Mutations in a minibinder against the sulfurtransferase TusA from Succinivibrionaceae

Target sequence: MSTYQLDARTLRCPEPLMLLKAKMRTIAPGDTVELLSDDPVSARDVPAYCQFIGHILIATPSSEHPHRYVVQKKSS

Starting binder sequence: NQESEEESEEALRKIRMLLEMLKHPPGSEVQLILIIIDDLLERITDEQLDEVERMVEEAEGSLSPEVVREVREQIRRVRRARRAQ

Predicted complex (target, then binder):
């Protein structure tokens, strides 16, 4: 199980979600991606993407990690 | 093969619903919906791709030209990738 990091800060819709999607296509089930995004739209888009596609949203931004989303690829 | 059929049928149902949503111009959500459709197209069969293409054609008067063009290009991309294997 591997963890990957994508830094999409300064990018705006649709770029943060497109980077996440591209990475998710290349990783193995059970792997995780840490996406850094300071785009306010990501707060809507990342949860919606995960819900529709079936990925697991482990974390959303908090005071300790203000721009971080953590997404795990679900085994099929 | 039962799980594979269920996954493709579920993906097709989601694509149908998302295309219906694109008929009602929600503004900022169009790009999110197109990104989701692109992923789901990878999960359906070639016969289901033909069905989606027919859905787009039948809805062409209700969808924006840009959406029609993008979904058709997504379908072509999936078909090209499958031929290369």
């Amino acid at each position: 199980m591997s963890t990957y990091q994508l830094d999409a800060r300064t990018l705006r819709c649709p770029e943060p979600l497109m980077l996440l999607k591209a990475k998710m296509r290349t990783i193995a089930p059970g792997d995780t991606v840490e996406l850094l995004s300071d785009d306010p739209v990501s707060a809507r888009d990342v949860p919606a993407y995960c819900q529709f596609i079936g990925h697991i949203l482990i974390a959303t931004p908090s005071s300790e990690h203000p721009h971080r989303y953590v997404v795990q690829k679900k085994s099929s | 093969n039962q799980e594979s059929e269920e996954e493709s049928e579920e993906a097709l149902r989601k694509i149908r619903m998302l295309l219906e949503m694109l008929k009602h111009p929600p503004g900022s959500e169009v790009q999110l919906i197109l990104i989701i459709i692109d992923d789901l197209l990878e999960r359906i069969t070639d016969e289901q791709l033909d069905e989606v293409e027919r859905m787009v054609e039948e809805a062409e008067g209700s969808l924006s030209p840009e959406v029609v063009r993008e979904v058709r290009e997504q379908i072509r991309r999936v078909r090209r990738a499958r031929r290369a294997q």

All structures and effects on binding described here are computed predictions, not laboratory measurements.

1. Changing S to G at position 28 is expected to leave binding about as it is. The serine, in a binder loop, hydrogen bonds to target R44, whereas glycine only grazes that residue. The bond therefore seems dispensable. The starting design remains the current lead.

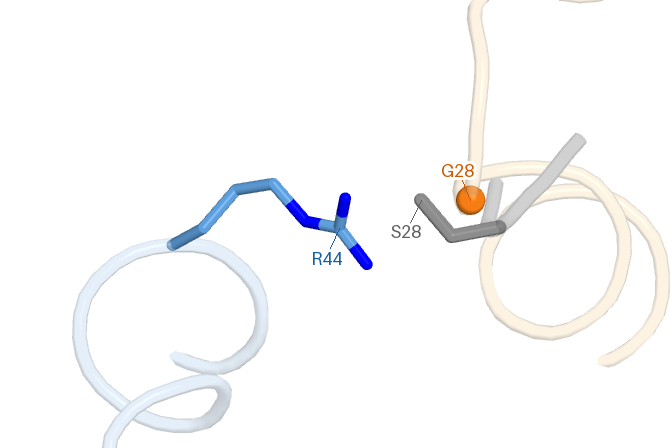
S to G at position 28 beside target R44, with the old side chain in gray, the new one in orange and target residues in blue. These views use one predicted model apiece and draw its polar contacts as dashes; a bond that most other predictions lack is treated as absent in the text.

2. In the presence of D to E at position 39, predicted binding is greatly enhanced. Both residues, on the binder's second helix, rest against target K21 and I53 and hydrogen bond to Y49. Glutamate also packs against Y49, probably because its extra methylene adds reach without changing the charge. Binder K14 gains packing with target F52. This variant becomes the current lead.

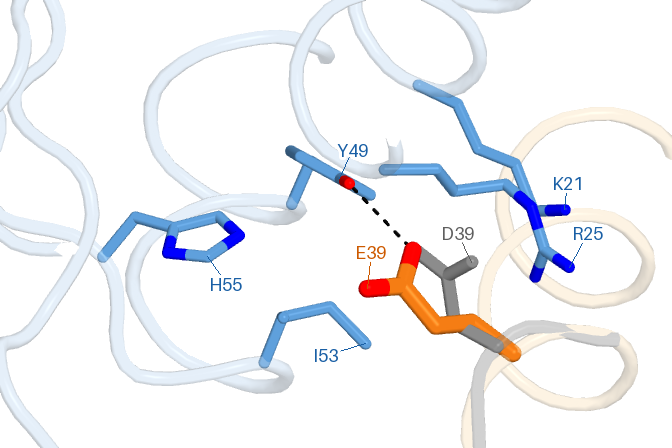
D to E at position 39, with target K21, R25, Y49, I53 and H55.

3. Taken together, S to N at position 28 and I to P at position 35 are predicted to strongly disfavor binding. Asparagine keeps a hydrogen bond to target R44, though the backbone bond goes. Isoleucine covers target L17, M18 and K21, and proline gives up L17. Binder E29 also leaves R44, while Q31 meets target C13. Proline tends to disrupt helices, making it the likelier cause, but it is not tested alone.

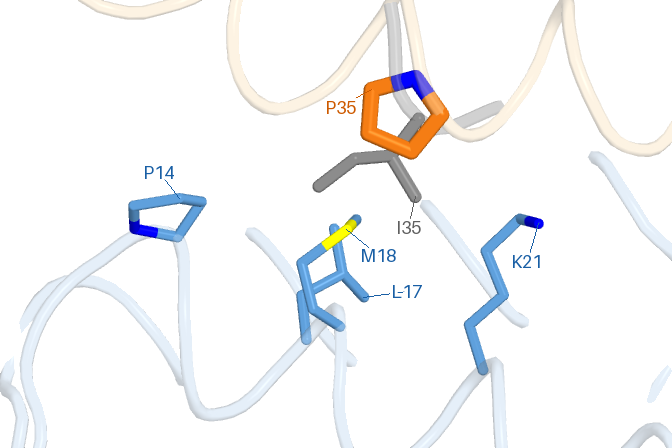
I to P at position 35, with target P14, L17, M18 and K21.

4. Swapping Q to I at position 31 and D to Y at position 38 is expected to make a much weaker binder. In the current lead, Q31 lies against target P14 and D38 forms a salt bridge with target K21. Tyrosine cannot supply that charge, but the variant has no reliable modelled complex, so the responsible mutation is unknown.

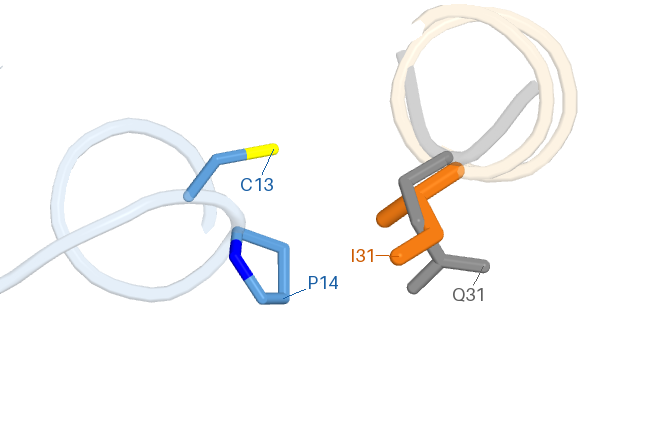
Q to I at position 31, with target C13 and P14.

5. Applied to this binder, L to Q at position 40 and E to Q at position 42 are predicted to be highly detrimental. One makes a hydrophobic contact with target I53 polar, and the other removes the charge that pairs with target R25. Either could matter, and the resulting binding mode is too uncertain to interpret.

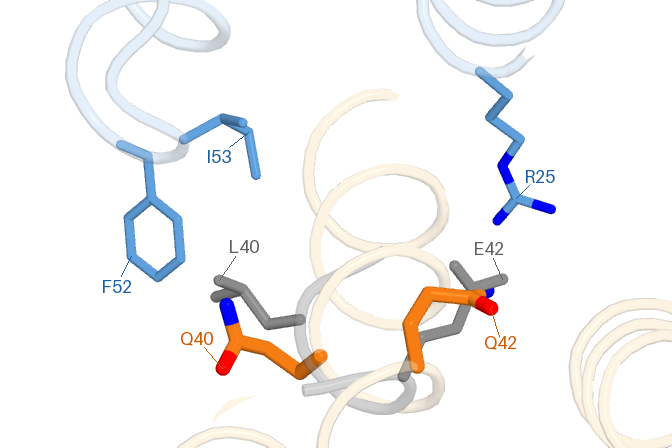
L to Q at position 40 and E to Q at position 42, with target R25, F52 and I53.

6. Changing K to N at position 14 and Q to M at position 31 is expected to improve binding. Asparagine, on the first helix, retains lysine's packing against target F52 and its hydrogen bond to that residue's backbone. Methionine touches target P14, as glutamine does. Its nonpolar chain may suit the proline ring better, but the unchanged contacts do not explain the gain. Both mutations enter the current lead.

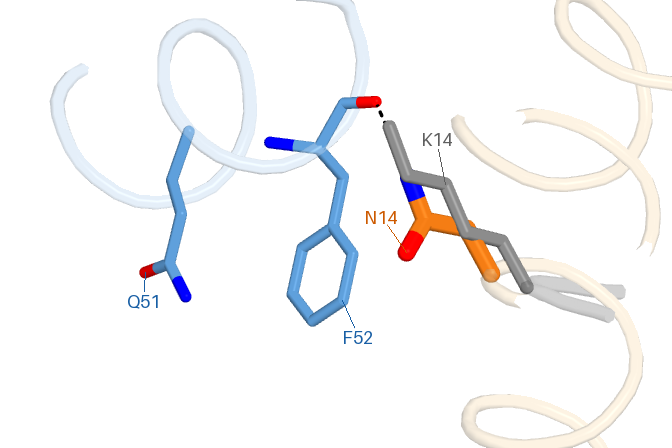
K to N at position 14, with target Q51 and F52.

7. With E to W at position 29 and I to Y at position 36, predicted binding is sharply diminished. E29 normally lies along target R44, and I36 sits against target Y49 and F52. Two bulky rings may overcrowd these sites, although the model offers no dependable arrangement in which to check this.

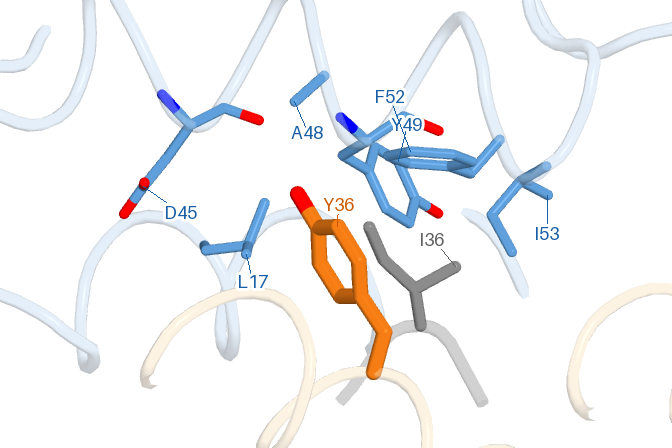
I to Y at position 36, with target L17, D45, A48, Y49, F52 and I53.

8. As a pair, M to R at position 31 and L to E at position 40 appear to disfavor binding heavily in the model. Both put a charge where a nonpolar side chain meets a nonpolar target residue, P14 and I53 respectively. Burying charge is a plausible cost, but the binder is not placed with any certainty.

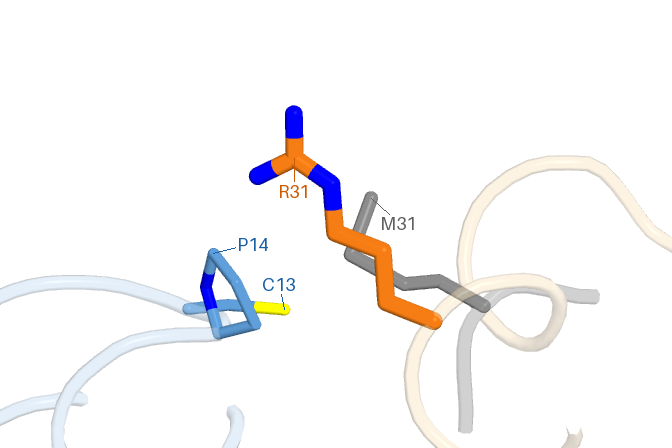
M to R at position 31, with target C13 and P14.

9. Swapping L to F at position 40 is expected to leave a far weaker binder. Phenylalanine keeps the contact with target I53 and adds F52, and binder D38 gains packing with target K21. However, binder N14 loses its packing on F52, and binder R43 its packing on I53. The ring may displace its neighbors, suggesting that hydrophobicity alone is not enough here.

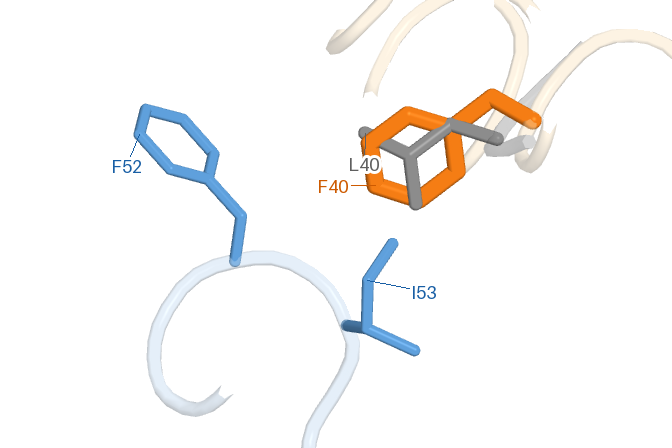
L to F at position 40, with target F52 and I53.

10. Applied alone, L to I at position 18 is predicted to be very harmful to binding. Either side chain reaches from the first helix to target F52, so the contacts do not account for the loss. Branching next to the backbone may fit this helical site less well.

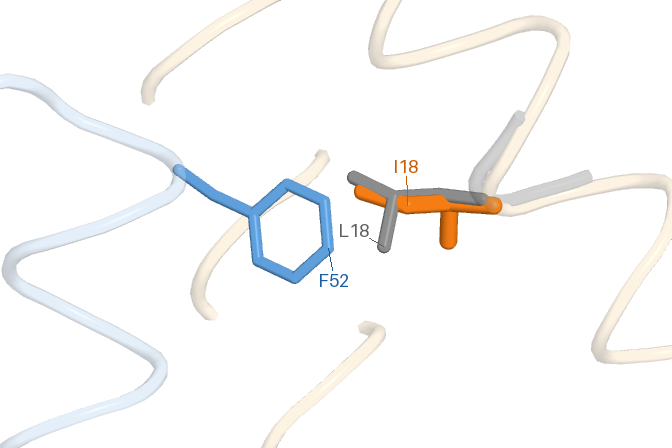
L to I at position 18, with target F52.

11. Changing S to G at position 28 and I to R at position 75 is expected to leave binding essentially unchanged. Glycine again gives up the serine's hydrogen bond to target R44. Position 75, on the fourth helix, makes no consistent target contact with either residue. Neither mutation is kept.

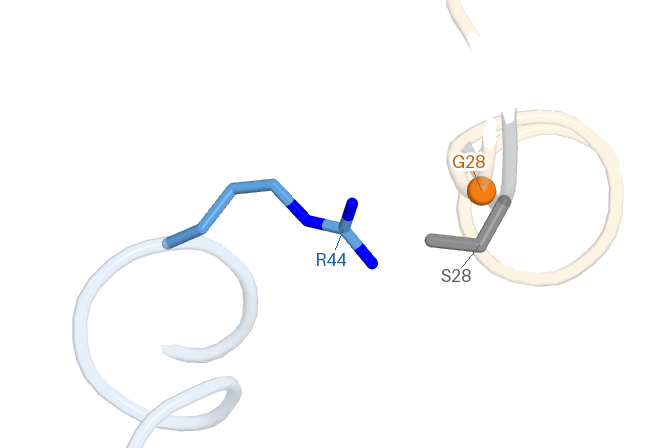
S to G at position 28, with target R44.

12. In the presence of S to A at position 28 and E to R at position 42, modelled binding falls steeply. Alanine only brushes target R44. Arginine loses the glutamate's salt bridge to target R25, and binder E39 loses its bridge to target K21. Since glycine is tolerated at 28, the likelier problem is a positive charge near these basic residues.

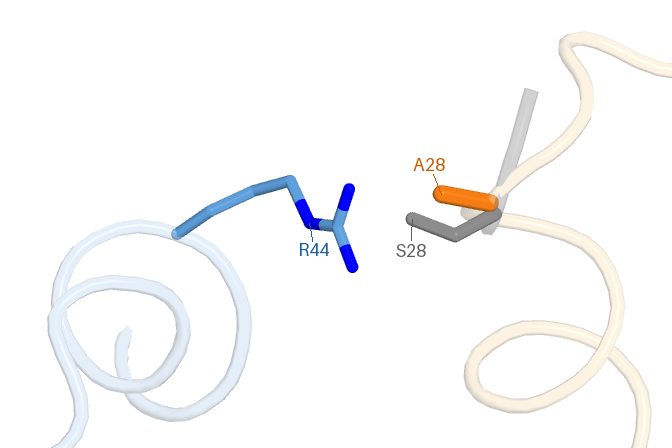
S to A at position 28, with target R44.

13. Taken on its own, I to R at position 35 is predicted to disfavor binding severely. Isoleucine fills a largely nonpolar site formed by target L17, M18 and K21. No trustworthy complex emerges with arginine, whose charge probably suits neither the hydrophobic residues nor the lysine.

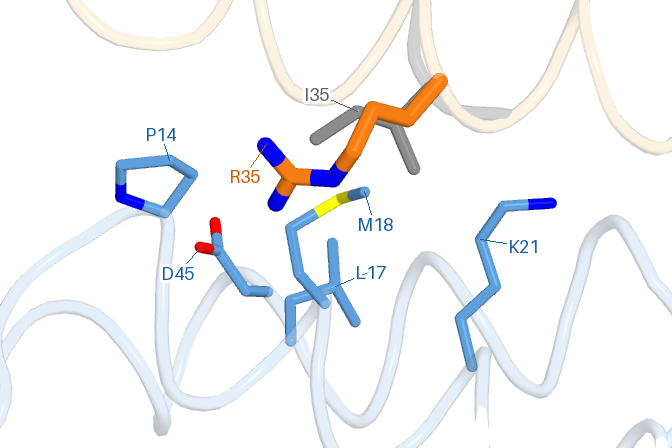
I to R at position 35, with the variant overlaid on the earlier design's pose and target P14, L17, M18, K21 and D45 drawn.

14. Swapping E to A at position 7 and L to N at position 40 is expected to give a much poorer binder, and its placement on the target is uncertain. E7 has no lasting target contact in the current lead, whereas L40 meets target I53. That points to the polar asparagine, without isolating it.

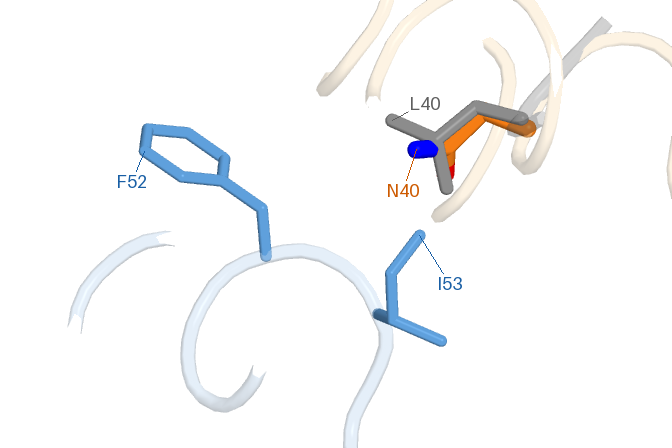
L to N at position 40, with target F52 and I53.

15. Applied together, S to G at position 28 and R to M at position 43 are predicted to benefit binding. Glycine loosens the contact with target R44. Arginine packs against target I53 and hydrogen bonds to its backbone, while methionine lies against target K74 instead. Binder E7 gains a hydrogen bond to target S76. Glycine's earlier neutrality suggests that methionine is responsible, perhaps by removing a positive charge near K74. Both are carried into the current lead.

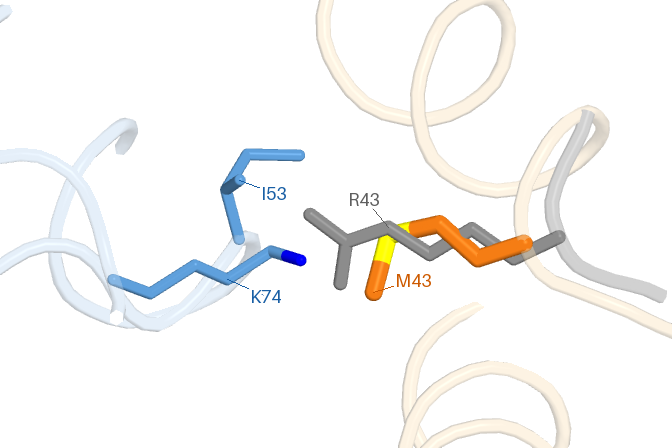
R to M at position 43, with target I53 and K74.

16. Changing M to I at position 17 and V to Q at position 78 is expected to strengthen binding. Isoleucine largely withdraws from target F52, which methionine packs against, and position 78 makes no steady contact before or after. Binder D38 also loses its salt bridge to target K21. The contacts leave the gain unexplained, and this variant becomes the current lead.

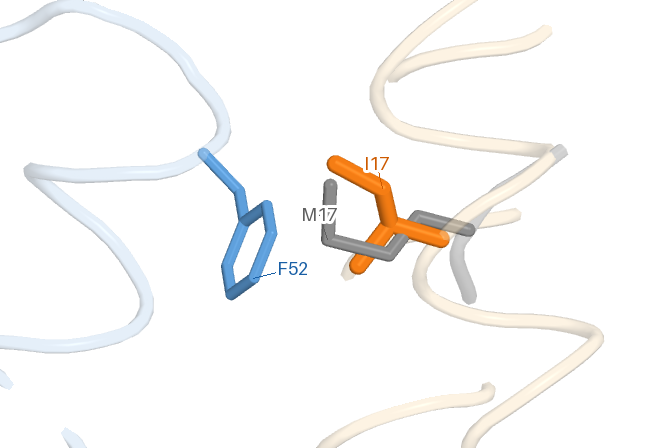
M to I at position 17, with target F52.

17. With I to T at position 36 and L to I at position 40, predicted binding is greatly reduced, and no credible complex is found. Threonine is smaller and more polar than the isoleucine that covers target A48, Y49 and F52. The second mutation reshapes the side chain facing target I53. Their effects cannot be separated.

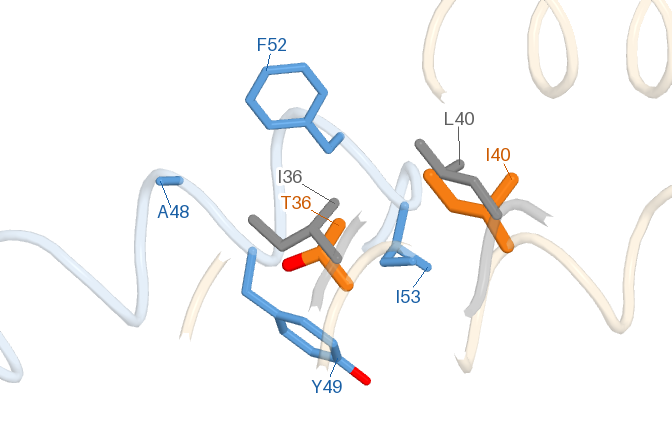
I to T at position 36 and L to I at position 40, with target A48, Y49, F52 and I53.

18. Taken together, G to Y at position 27 and E to Q at position 42 are predicted to disfavor binding. Tyrosine loses the loop glycine's faint contact with target R44. Glutamine trades the salt bridge with target R25 for glancing contacts with K21 and R25. Binder D38 and E39 gain contacts with K21, apparently without compensating. The lost charge pair is a plausible cause.

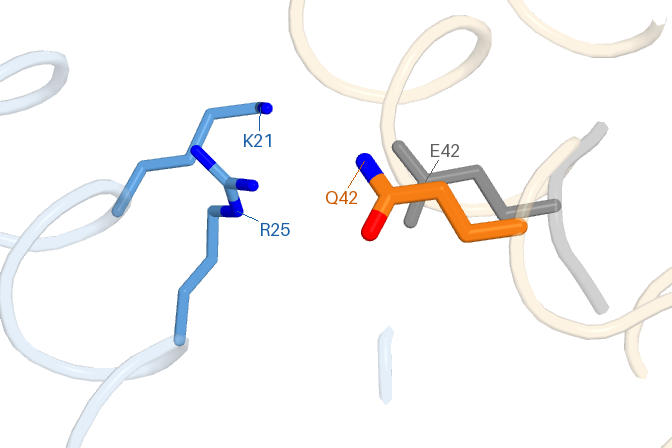
E to Q at position 42, with target K21 and R25.

19. Swapping E to D at position 29 and L to T at position 40 is expected to leave a far weaker binder. Aspartate still packs against target R44 and adds a salt bridge to it, but comes close to the like-charged target D45. Threonine scarcely reaches target I53. Binder D38 regains its bridge to K21, while E7 loses one to K74, G28 its backbone hydrogen bond to R44, and L32 its packing there. Either mutation could contribute.

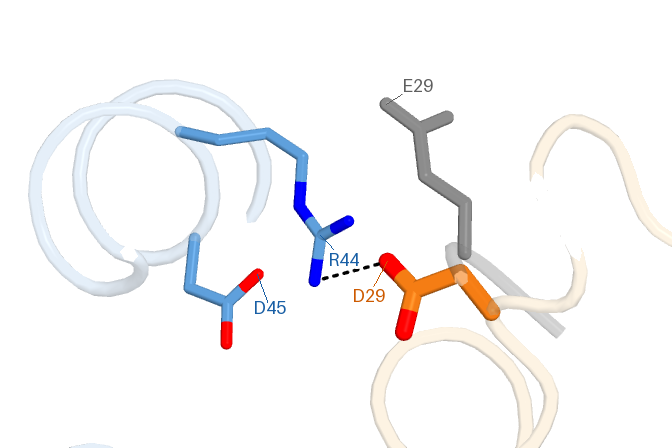
E to D at position 29, with target R44 and D45.

The best design overall is variant 16, which has a confidently modelled interface and is predicted to bind far better than the start. It carries K to N at position 14, M to I at 17, S to G at 28, Q to M at 31, D to E at 39, R to M at 43 and V to Q at 78.

Final sequence: NQESEEESEEALRNIRILLEMLKHPPGGEVMLILIIIDELLEMITDEQLDEVERMVEEAEGSLSPEVVREVREQIRRQRRARRAQ

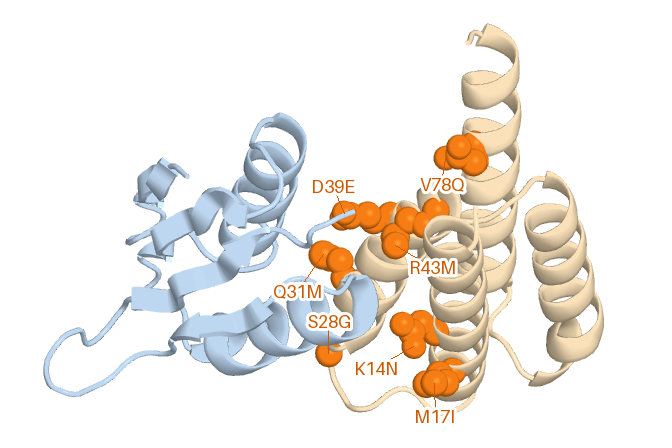
The final complex, with the target in pale blue, the binder in pale orange and side chains that differ from the start as orange spheres.

The predictions favor a closely fitted nonpolar core, supplied mostly by the binder's second helix. I35 covers target L17, M18 and K21, I36 covers A48, Y49 and F52, and L40 meets I53. From the first helix, L18 rests on F52 and N14 hydrogen bonds to its backbone. Shape seems to matter as much as hydrophobicity, since isoleucine at 18 and phenylalanine at 40 each sharply weaken predicted binding.

Around this core, the predictions favor glutamates facing the target's basic residues: E39 at K21 and Y49, the clearest single gain, and E42 at R25. E7 pairs with K74, and E29 and L32 lie against R44. Methionines at 31 and 43 appear to suit P14 and K74, though both arrive with other mutations. Position 28 can do without its serine.

They argue against arginine at 35, and more tentatively against proline there, tyrosine or threonine at 36, and loss of the negative charge at 42. Every variant that replaces L40 is predicted to bind much more weakly, so that leucine is best retained.